# Changing a nanobody against toxin HigB-1

Target, toxin HigB-1 from Pseudomonadota: MAIQSFSCPDTEELFTTGKNARFANIRDVAIRKLTQLDAAPTVVFMKMPPGNDLKFYDGAWHVRIKQQWRLIFKWGDAGPYDVRIDDPH

Starting nanobody binder, numbered sequentially rather than by an antibody scheme: QVQLVESGGGSVQAGGSLRLSCAASGSISNILEMGWFRQAPGKEREGVAALNPNDGRTYYANSVKGRFTVSLDNAKNTVYLQMNSLKPEDTALYYCAAFELLRIGGDLSLANEYWGQGTQVTVSA

Here is the predicted structure of the unmutated complex.
């Protein structure tokens, strides 16, 4: 289901323009995971591939991008929302 | 506790059809999504099709839309995958899965997941 909202302007810029300075080192992988999320018909389709390491904690879903970087989102009736990429630093 | 047992795998020629079954034992009252995943040789496991047992909505990967149909027989607690117009690239080990999703404040979270052992589908050219 299409991404409904972002809680991070940098993440929205990356998804909509394909570029963002904050995420330059993870750009191609991050865009691939965002594209998968936007196309996923349900949250459990993010369960695979196993490298996504899909987990739910702290009130949100987490998908591994690269190293410590995570794609973080909630899943409501209309699909994924409050989408952001974060490094827990 | 839910246990899942797949059946109906086999070998067919390209263009053929197969129907997979996934019998669920135990209570499925808390299962919000059941469906099928597959793993082809040398590739990672991927989602194929799913349904919501409560409202009957179905979901498909783009690669199988129009060829595969997922359905549920509530009386038998059995999910089916009807696979038509099979192609060699559909060759894979097919897994049934069930997901216990919880709705908290309008949002979904994951309580539990259950997986079957898999059933082999082989499509020859």
């Amino acid at each position: 289901m299409a991404i409904q909202s972002f809680s991070c302007p940098d993440t929205e810029e990356l998804f909509t323009t394909g570029k963002n300075a904050r995420f330059a080192n993870i750009r191609d992988v991050a865009i691939r995971k965002l594209t998968q999320l936007d196309a996923a018909p349900t949250v459990v389709f993010m369960k695979m591939p196993p490298g996504n390491d899909l987990k739910f904690y702290d009130g949100a879903w987490h998908v591994r991008i690269k190293q410590q970087w995570r794609l973080i989102f909630k899943w409501g009736d209309a699909g994924p929302y409050d989408v952001r990429i974060d490094d827990p630093h | 506790q839910v246990q899942l047992v797949e059946s109906g795998g086999g070998s067919v020629q390209a263009g053929g059809s197969l129907r997979l079954s996934c019998a669920a034992s135990g209570s499925i009252s808390n299962i919000l999504e059941m469906g099928w995943f597959r793993q082809a040789p040398g590739k990672e496991r991927e989602g194929v099709a799913a349904l919501n047992p409560n409202d009957g909505r179905t979901y498909y990967a783009n690669s199988v839309k129009g060829r595969f149909t997922v359905s549920l027989d509530n009386a038998k607690n059995t999910v089916y995958l009807q696979m038509n117009s099979l192609k060699p690239e559909d060759t894979a080990l097919y897994y049934c899965a069930a997901f216990e999703l919880l709705r908290i404040g309008g949002d979904l979270s994951l309580a539990n997941e259950y997986w079957g052992q898999g059933t082999q589908v082989t499509v020859s050219a």

All structures and binding changes here are computational predictions, not experimental observations.

1. Problem: With the starting binder as the reference, say whether tyrosine in place of Glu33, valine in place of Phe99 and leucine in place of Asp107 raise binding. Solution: They do not; predicted binding falls sharply, and the changes are dropped. In the reference, Glu33 hydrogen-bonds to target Thr42, Phe99 rests against target Val44, and Asp107 hydrogen-bonds to target Tyr81. The candidate cannot be placed reliably, so the damage cannot be traced to one change.

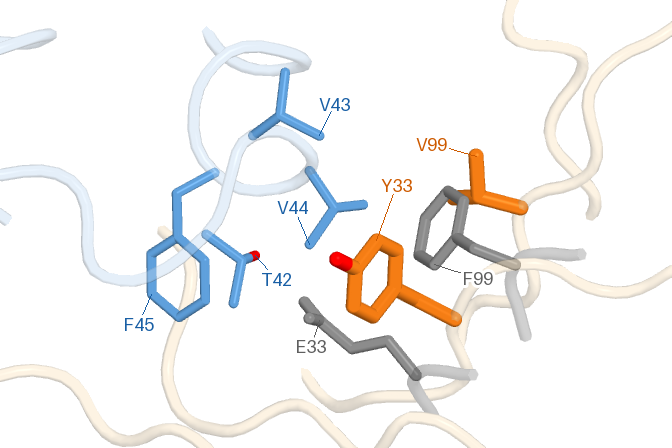
Tyrosine in place of Glu33 and valine in place of Phe99, with old side chains gray, new ones orange, and target Thr42, Val44 and Phe45 blue. Here and below, any dashes link polar atoms that lie close in one sampled model; the text follows the consensus of the predictions, so the two can differ.

2. Problem: Is a candidate with tyrosine in place of Asp107 and glutamate in place of Ser109 worse at binding than the reference? Solution: Yes, it is predicted to be worse. Position 107 trades its hydrogen bond to target Tyr81 for packing against target Phe56 and Tyr57, while position 109 loses touch with that Phe56. The new aromatic contacts apparently do not repay the losses.

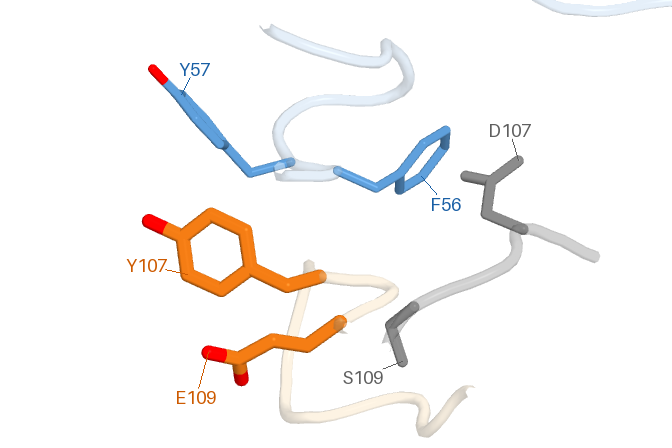
Tyrosine in place of Asp107 and glutamate in place of Ser109 by target Phe56 and Tyr57, with the old binder overlaid on the new pose.

3. Problem: With glutamate in place of Tyr59 and tyrosine in place of Glu113, does the binder hold on any differently? Solution: Yes, it is predicted to lose much of its hold. Tyr59 normally lies against target Pro41 and Thr42, and Glu113 forms a salt bridge with target Lys47. No dependable pose emerges, but removing both a packing ring and a charge pair is a plausible cause.

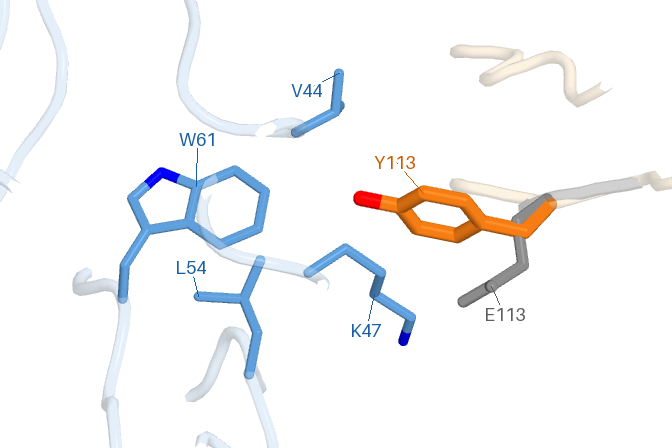
Tyrosine in place of Glu113, overlaid on the earlier pose near target Val44, Lys47, Leu54 and Trp61.

4. Problem: What is the likely effect of lysine in place of Tyr59 and methionine in place of Leu108? Solution: A predicted loss in binding. The ring covering target Pro41 and Thr42 gives way to a flexible, charged chain. In the reference, Leu108 touches target Trp75, and its backbone hydrogen-bonds to target Trp61 and Trp75. The new pose is too uncertain to show whether methionine preserves this.

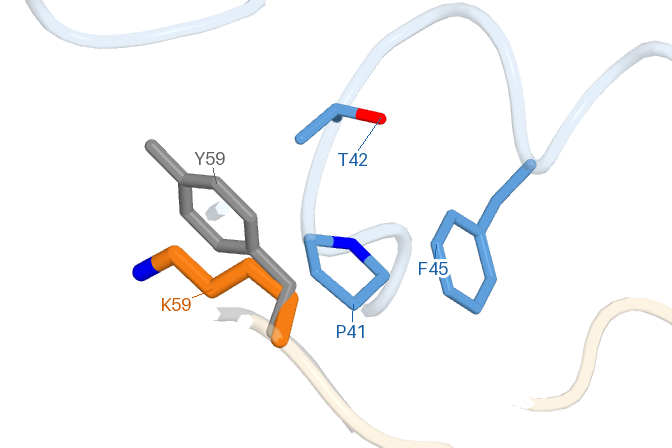
Lysine in place of Tyr59 beside target Pro41, Thr42 and Phe45.

5. Problem: What affinity change is expected from tryptophan in place of Ala50, phenylalanine in place of Arg103 and tryptophan in place of Gly106? Solution: A large predicted decrease. Ala50 sits against target Phe45, Arg103 forms a salt bridge with target Asp77, and Gly106 grazes target Trp75 through Asp77. Crowding and the lost charge could both matter, although there is no trustworthy pose to check.

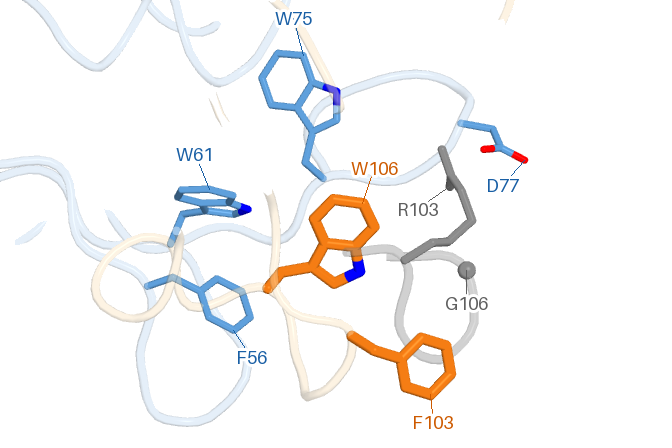
Tryptophan in place of Gly106 and phenylalanine in place of Arg103, overlaid on the earlier pose near target Phe56, Trp61, Trp75 and Asp77.

6. Problem: Say whether tyrosine in place of Ala50 and arginine in place of Gly106 raise binding. Solution: They do not; they lower predicted binding. Tyr50 hydrogen-bonds to the backbone of target Val44, and Arg106 to target Tyr81. However, binder Glu44, Tyr59 and Trp115 lose contact with target Pro49, Thr42 and Met48, respectively. The larger side chains may win their bonds by displacing established packing.

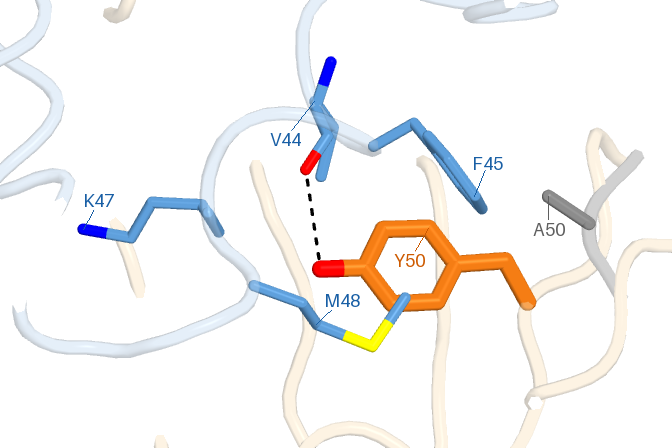
Tyrosine in place of Ala50 near target Val44, Phe45, Lys47 and Met48.

7. Problem: Is a candidate with aspartate in place of both Ser109 and Glu113 worse at binding than the reference? Solution: No, it is predicted to be far better, and it becomes the reference. Asp109 only brushes target Lys55 and Phe56, while Asp113 touches target Lys47 without the former salt bridge. Elsewhere, binder Phe99, Asp107 and Leu108 gain packing against target Lys47, Tyr57 and Phe56, respectively. The benefit may come from a resettling of CDR3, the binder's third recognition loop, but neither change can be credited alone.

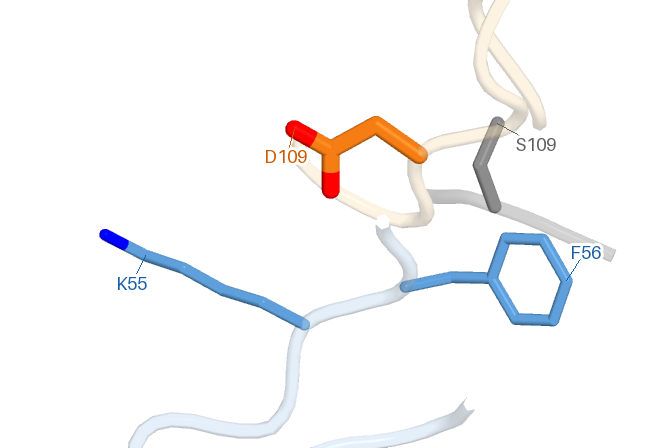
Aspartate in place of Ser109 by target Lys55 and Phe56, with the old binder overlaid on the new pose.

8. Problem: With isoleucine in place of Phe99, glutamate in place of Asp109 and asparagine in place of Asp113, does the binder hold on any differently? Solution: Yes, its predicted hold is far weaker. Phe99 and Asp113 both meet target Lys47 in the reference, so the changes take an aromatic ring and a negative charge away from that lysine. This explanation is tentative, because the candidate's placement is unreliable.

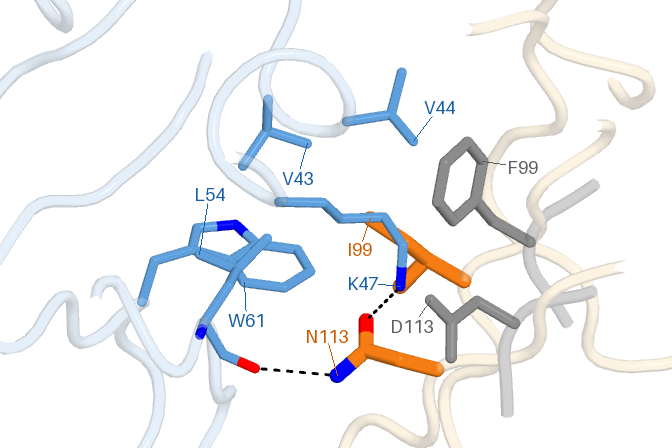
Isoleucine in place of Phe99 and asparagine in place of Asp113 near target Val44, Lys47, Leu54 and Trp61.

9. Problem: What is the likely effect of isoleucine in place of Leu108 and glutamine in place of Leu110? Solution: A loss in modelled binding. Position 108 moves from target Phe56 to target Tyr57, which binder Asp107 no longer touches. Leu110 leans on target Trp61, whereas polar Gln110 finds no lasting partner, so lost hydrophobic contact may contribute.

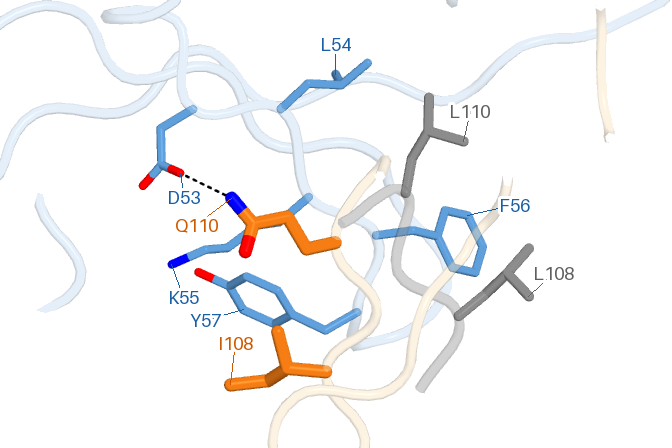
Isoleucine in place of Leu108 and glutamine in place of Leu110 along target Asp53 through Tyr57, with the old binder overlaid on the new pose.

10. Problem: What affinity change is expected from lysine in place of Arg57, glycine in place of Ile104 and valine in place of Ala111? Solution: A predicted increase, and this candidate becomes the reference. None of the old residues touches the target steadily, nor do Lys57 and Gly104. Val111, however, nestles against target Lys47, Leu54 and Trp61, and its backbone hydrogen-bonds to that lysine. Filling this largely nonpolar patch plausibly helps, although neighboring loop contacts also rearrange and the other changes may act indirectly.

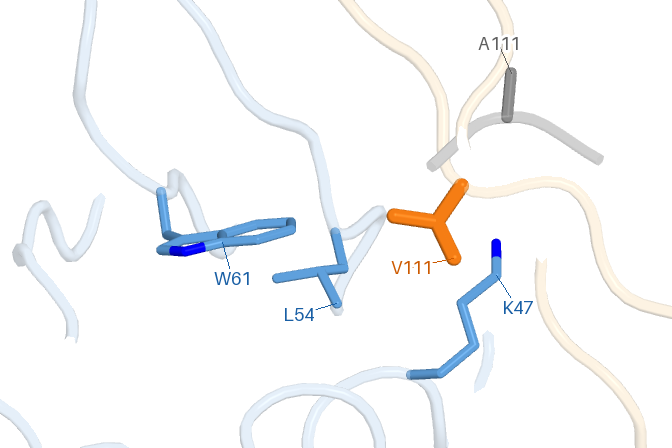
Valine in place of Ala111 among target Lys47, Leu54 and Trp61.

11. Problem: Say whether isoleucine in place of Asp109 and tryptophan in place of Val111 raise binding. Solution: They do not; predicted binding is about flat, and the reference stays. Ile109 keeps the backbone hydrogen bond that Asp109 now makes with target Phe56, and adds packing against target Phe56 and Trp61. Trp111 reaches target Val44 but gives up target Leu54 and the bond to target Lys47. Gains and losses may cancel.

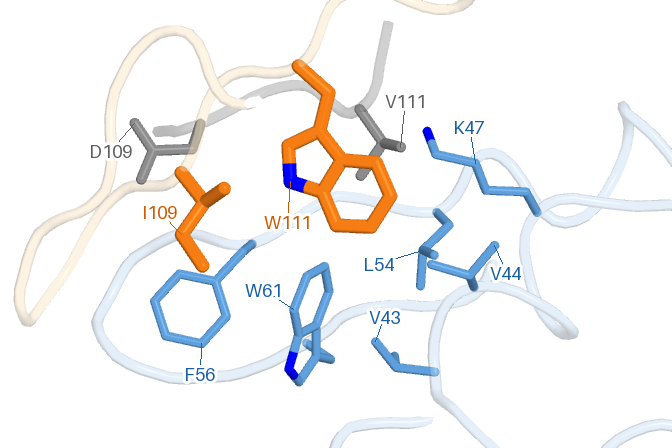
Isoleucine in place of Asp109 and tryptophan in place of Val111 near target Val44, Lys47, Leu54, Phe56 and Trp61.

12. Problem: Is a candidate with phenylalanine in place of Tyr59, asparagine in place of Asp107 and glutamine in place of Asp113 worse at binding than the reference? Solution: Yes, its computed binding is worse. Phe59 keeps the tyrosine's contacts, and Asn107 replaces a like-charge approach to target Asp58 with a hydrogen bond. Gln113, though, lacks the salt bridge that Asp113 makes with target Lys47 in the current reference, which seems the likeliest cost.

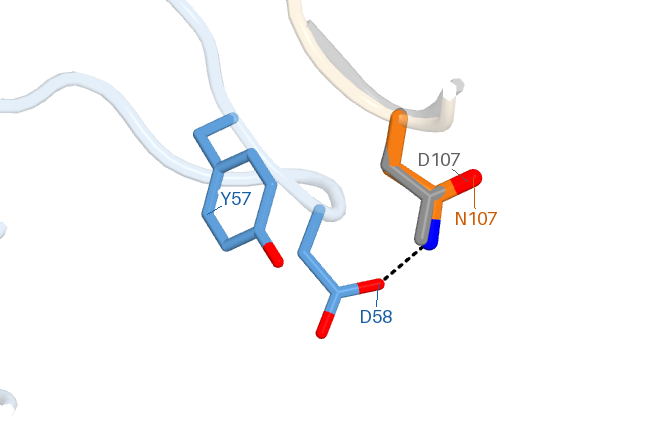
Asparagine in place of Asp107 beside target Tyr57 and Asp58.

13. Problem: With phenylalanine in place of both Leu101 and Leu110, and glutamate in place of Asp107, does the binder hold on any differently? Solution: Yes, it is predicted to lose hold. Phe101 retains contact with target Trp61, and Phe110 spreads over target Val44, Lys47, Leu54 and Trp61. Yet the backbone bonds from binder positions 107 and 109 to target Asp58 and Phe56 disappear. The extra bulk may pull the loop out of alignment.

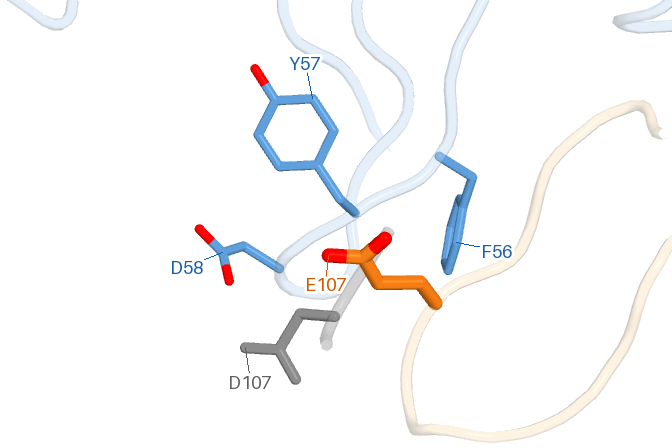
Glutamate in place of Asp107 near target Phe56, Tyr57 and Asp58.

14. Problem: What is the likely effect of arginine in place of Leu32 and alanine in place of Glu33? Solution: A large predicted loss in binding. Leu32 only skims target Val44, and Arg32 has no consistent partner. Ala33 still touches that valine but loses the glutamate's hydrogen bond and packing with target Thr42, suggesting that this polar contact matters.

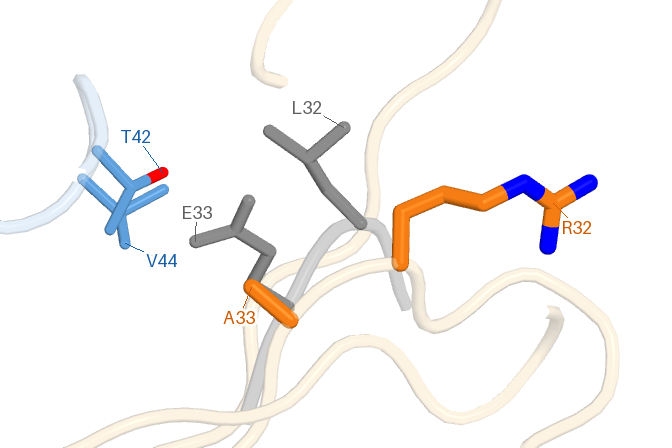
Arginine in place of Leu32 and alanine in place of Glu33 by target Thr42 and Val44.

15. Problem: What affinity change is expected from phenylalanine in place of Leu32, methionine in place of Glu33 and tryptophan in place of Asp113? Solution: A large computed decrease. The changes remove the carboxylates that pair with target Thr42 and Lys47. Losing both could explain the result, but the pose is too doubtful to assign new contacts.

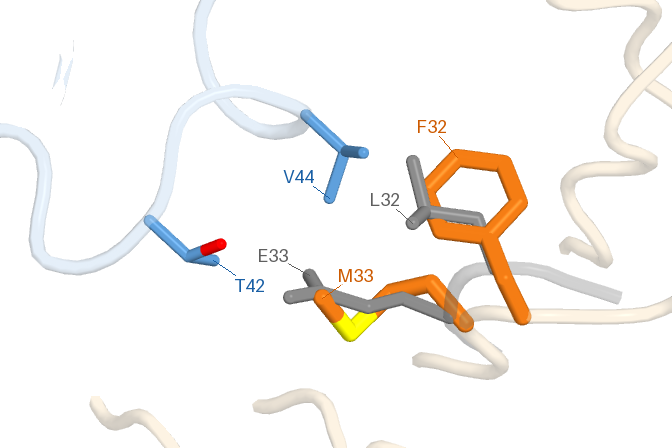
Phenylalanine in place of Leu32 and methionine in place of Glu33, overlaid on the earlier pose by target Thr42 and Val44.

16. Problem: Say whether isoleucine in place of Leu108 and threonine in place of Asp113 raise binding. Solution: They do not; predicted binding drops. Leu108 spans target Lys55 and Tyr57, whereas Ile108 reaches only the tyrosine. Neutral Thr113 hardly meets target Lys47 and cannot form the salt bridge, and binder Asp107 loses its backbone bond to target Asp58. Any of these losses could contribute.

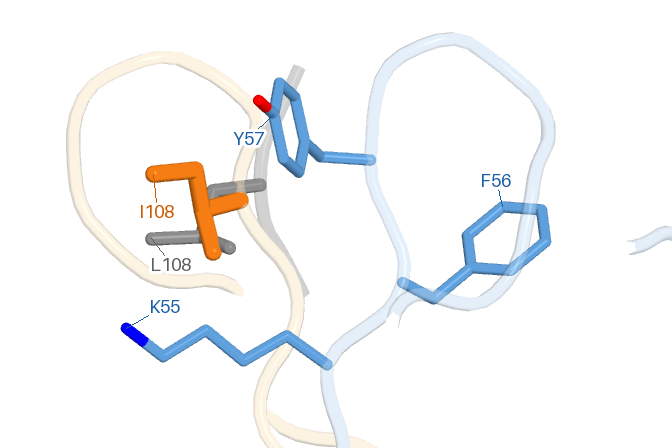
Isoleucine in place of Leu108 beside target Lys55, Phe56 and Tyr57.

17. Problem: Is a candidate with threonine in place of Asp55 and isoleucine in place of Asp109 worse at binding than the reference? Solution: No, it is predicted to be better, and it becomes the reference. Binder position 55 makes no steady contact either way. Ile109 keeps the backbone bond to target Phe56 and adds nonpolar packing there, perhaps outweighing contacts lost with target Asp58 and Trp61. The same isoleucine gives no net gain in candidate 11, so Trp111 may offset it there, or Thr55 may help here.

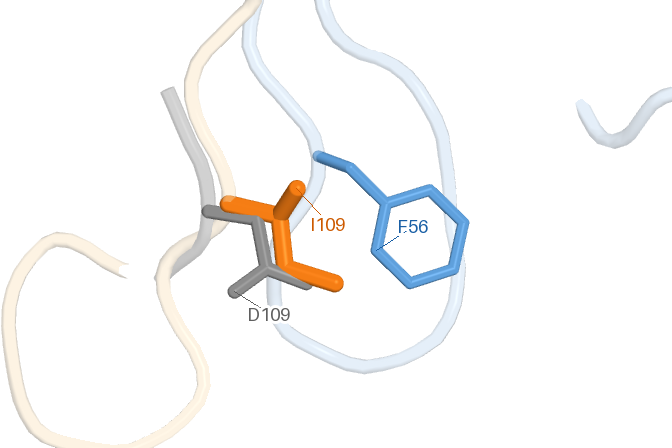
Isoleucine in place of Asp109 next to target Phe56.

18. Problem: With isoleucine in place of Glu33 and serine in place of Asn112, does the binder hold on any differently? Solution: Yes, its modelled hold weakens. Position 112 has no regular partner before or after. Ile33 keeps contact with target Val44, but its hydrocarbon side chain cannot hydrogen-bond to target Thr42. New packing between binder Ala50 and target Phe45 apparently does not compensate.

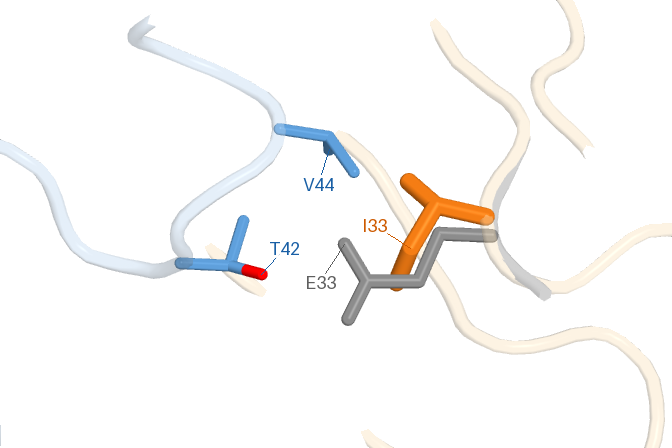
Isoleucine in place of Glu33 by target Thr42 and Val44.

19. Problem: What is the likely effect of leucine in place of Glu33 and tryptophan in place of Phe99? Solution: A large loss in predicted binding. Both new residues touch target Val44, but their predecessors' contacts with target Thr42 and Lys47 vanish. The binder shifts, separating Leu108 from target Lys55 and Tyr57 and breaking the Ile109 backbone bond to target Phe56. A local misfit seems to spread across the interface.

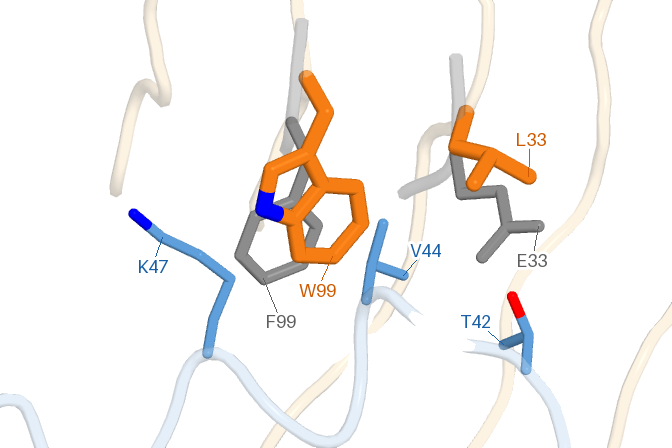
Leucine in place of Glu33 and tryptophan in place of Phe99 near target Thr42, Val44 and Lys47.

The best design overall is candidate 17: QVQLVESGGGSVQAGGSLRLSCAASGSISNILEMGWFRQAPGKEREGVAALNPNTGKTYYANSVKGRFTVSLDNAKNTVYLQMNSLKPEDTALYYCAAFELLRGGGDLILVNDYWGQGTQVTVSA

It differs from the start by Thr55, Lys57, Gly104, Ile109, Val111 and Asp113. It is predicted to bind far better, with a confidently modelled interface.

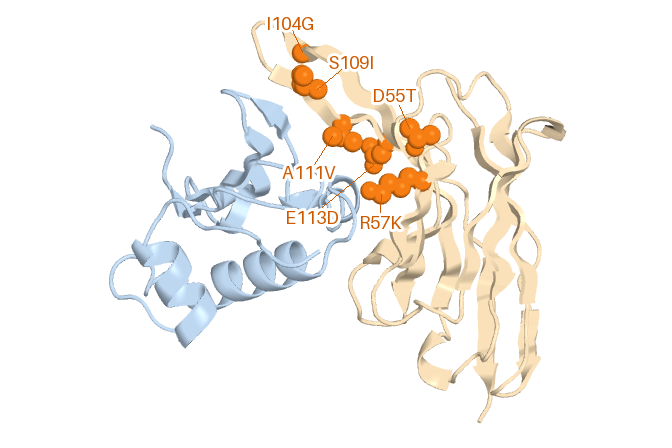
The final complex, with the target pale blue, the binder pale orange, and side chains that differ from the start as orange spheres.

Against HigB-1, the predictions favor nonpolar packing combined with two acidic anchors. Binder Glu33 hydrogen-bonds to target Thr42, and binder Asp113 pairs with target Lys47. Every candidate that removes either acid fares worse, though always with other changes present.

Within CDR3, they favor phenylalanine at 99 against target Val44 and Lys47, followed by moderately sized aliphatic residues. Leu108 lies on target Lys55 and Tyr57, Ile109 packs and pairs backbones with target Phe56, Leu110 meets target Lys55, and Val111 fits among target Lys47, Leu54 and Trp61. Outside that loop, binder Tyr59 covers target Pro41 and Thr42. Binder framework residues Phe37, Arg45 and Trp115 surround target Met48, and binder Glu44 touches target Pro49, although no candidate tests these four.

The predictions disfavor candidates that replace Phe99 or Tyr59, put large aromatics at binder position 50, or carry glutamate at 109 or isoleucine at 108. They also argue against adding bulk merely to gain contacts when it costs existing packing or backbone hydrogen bonds.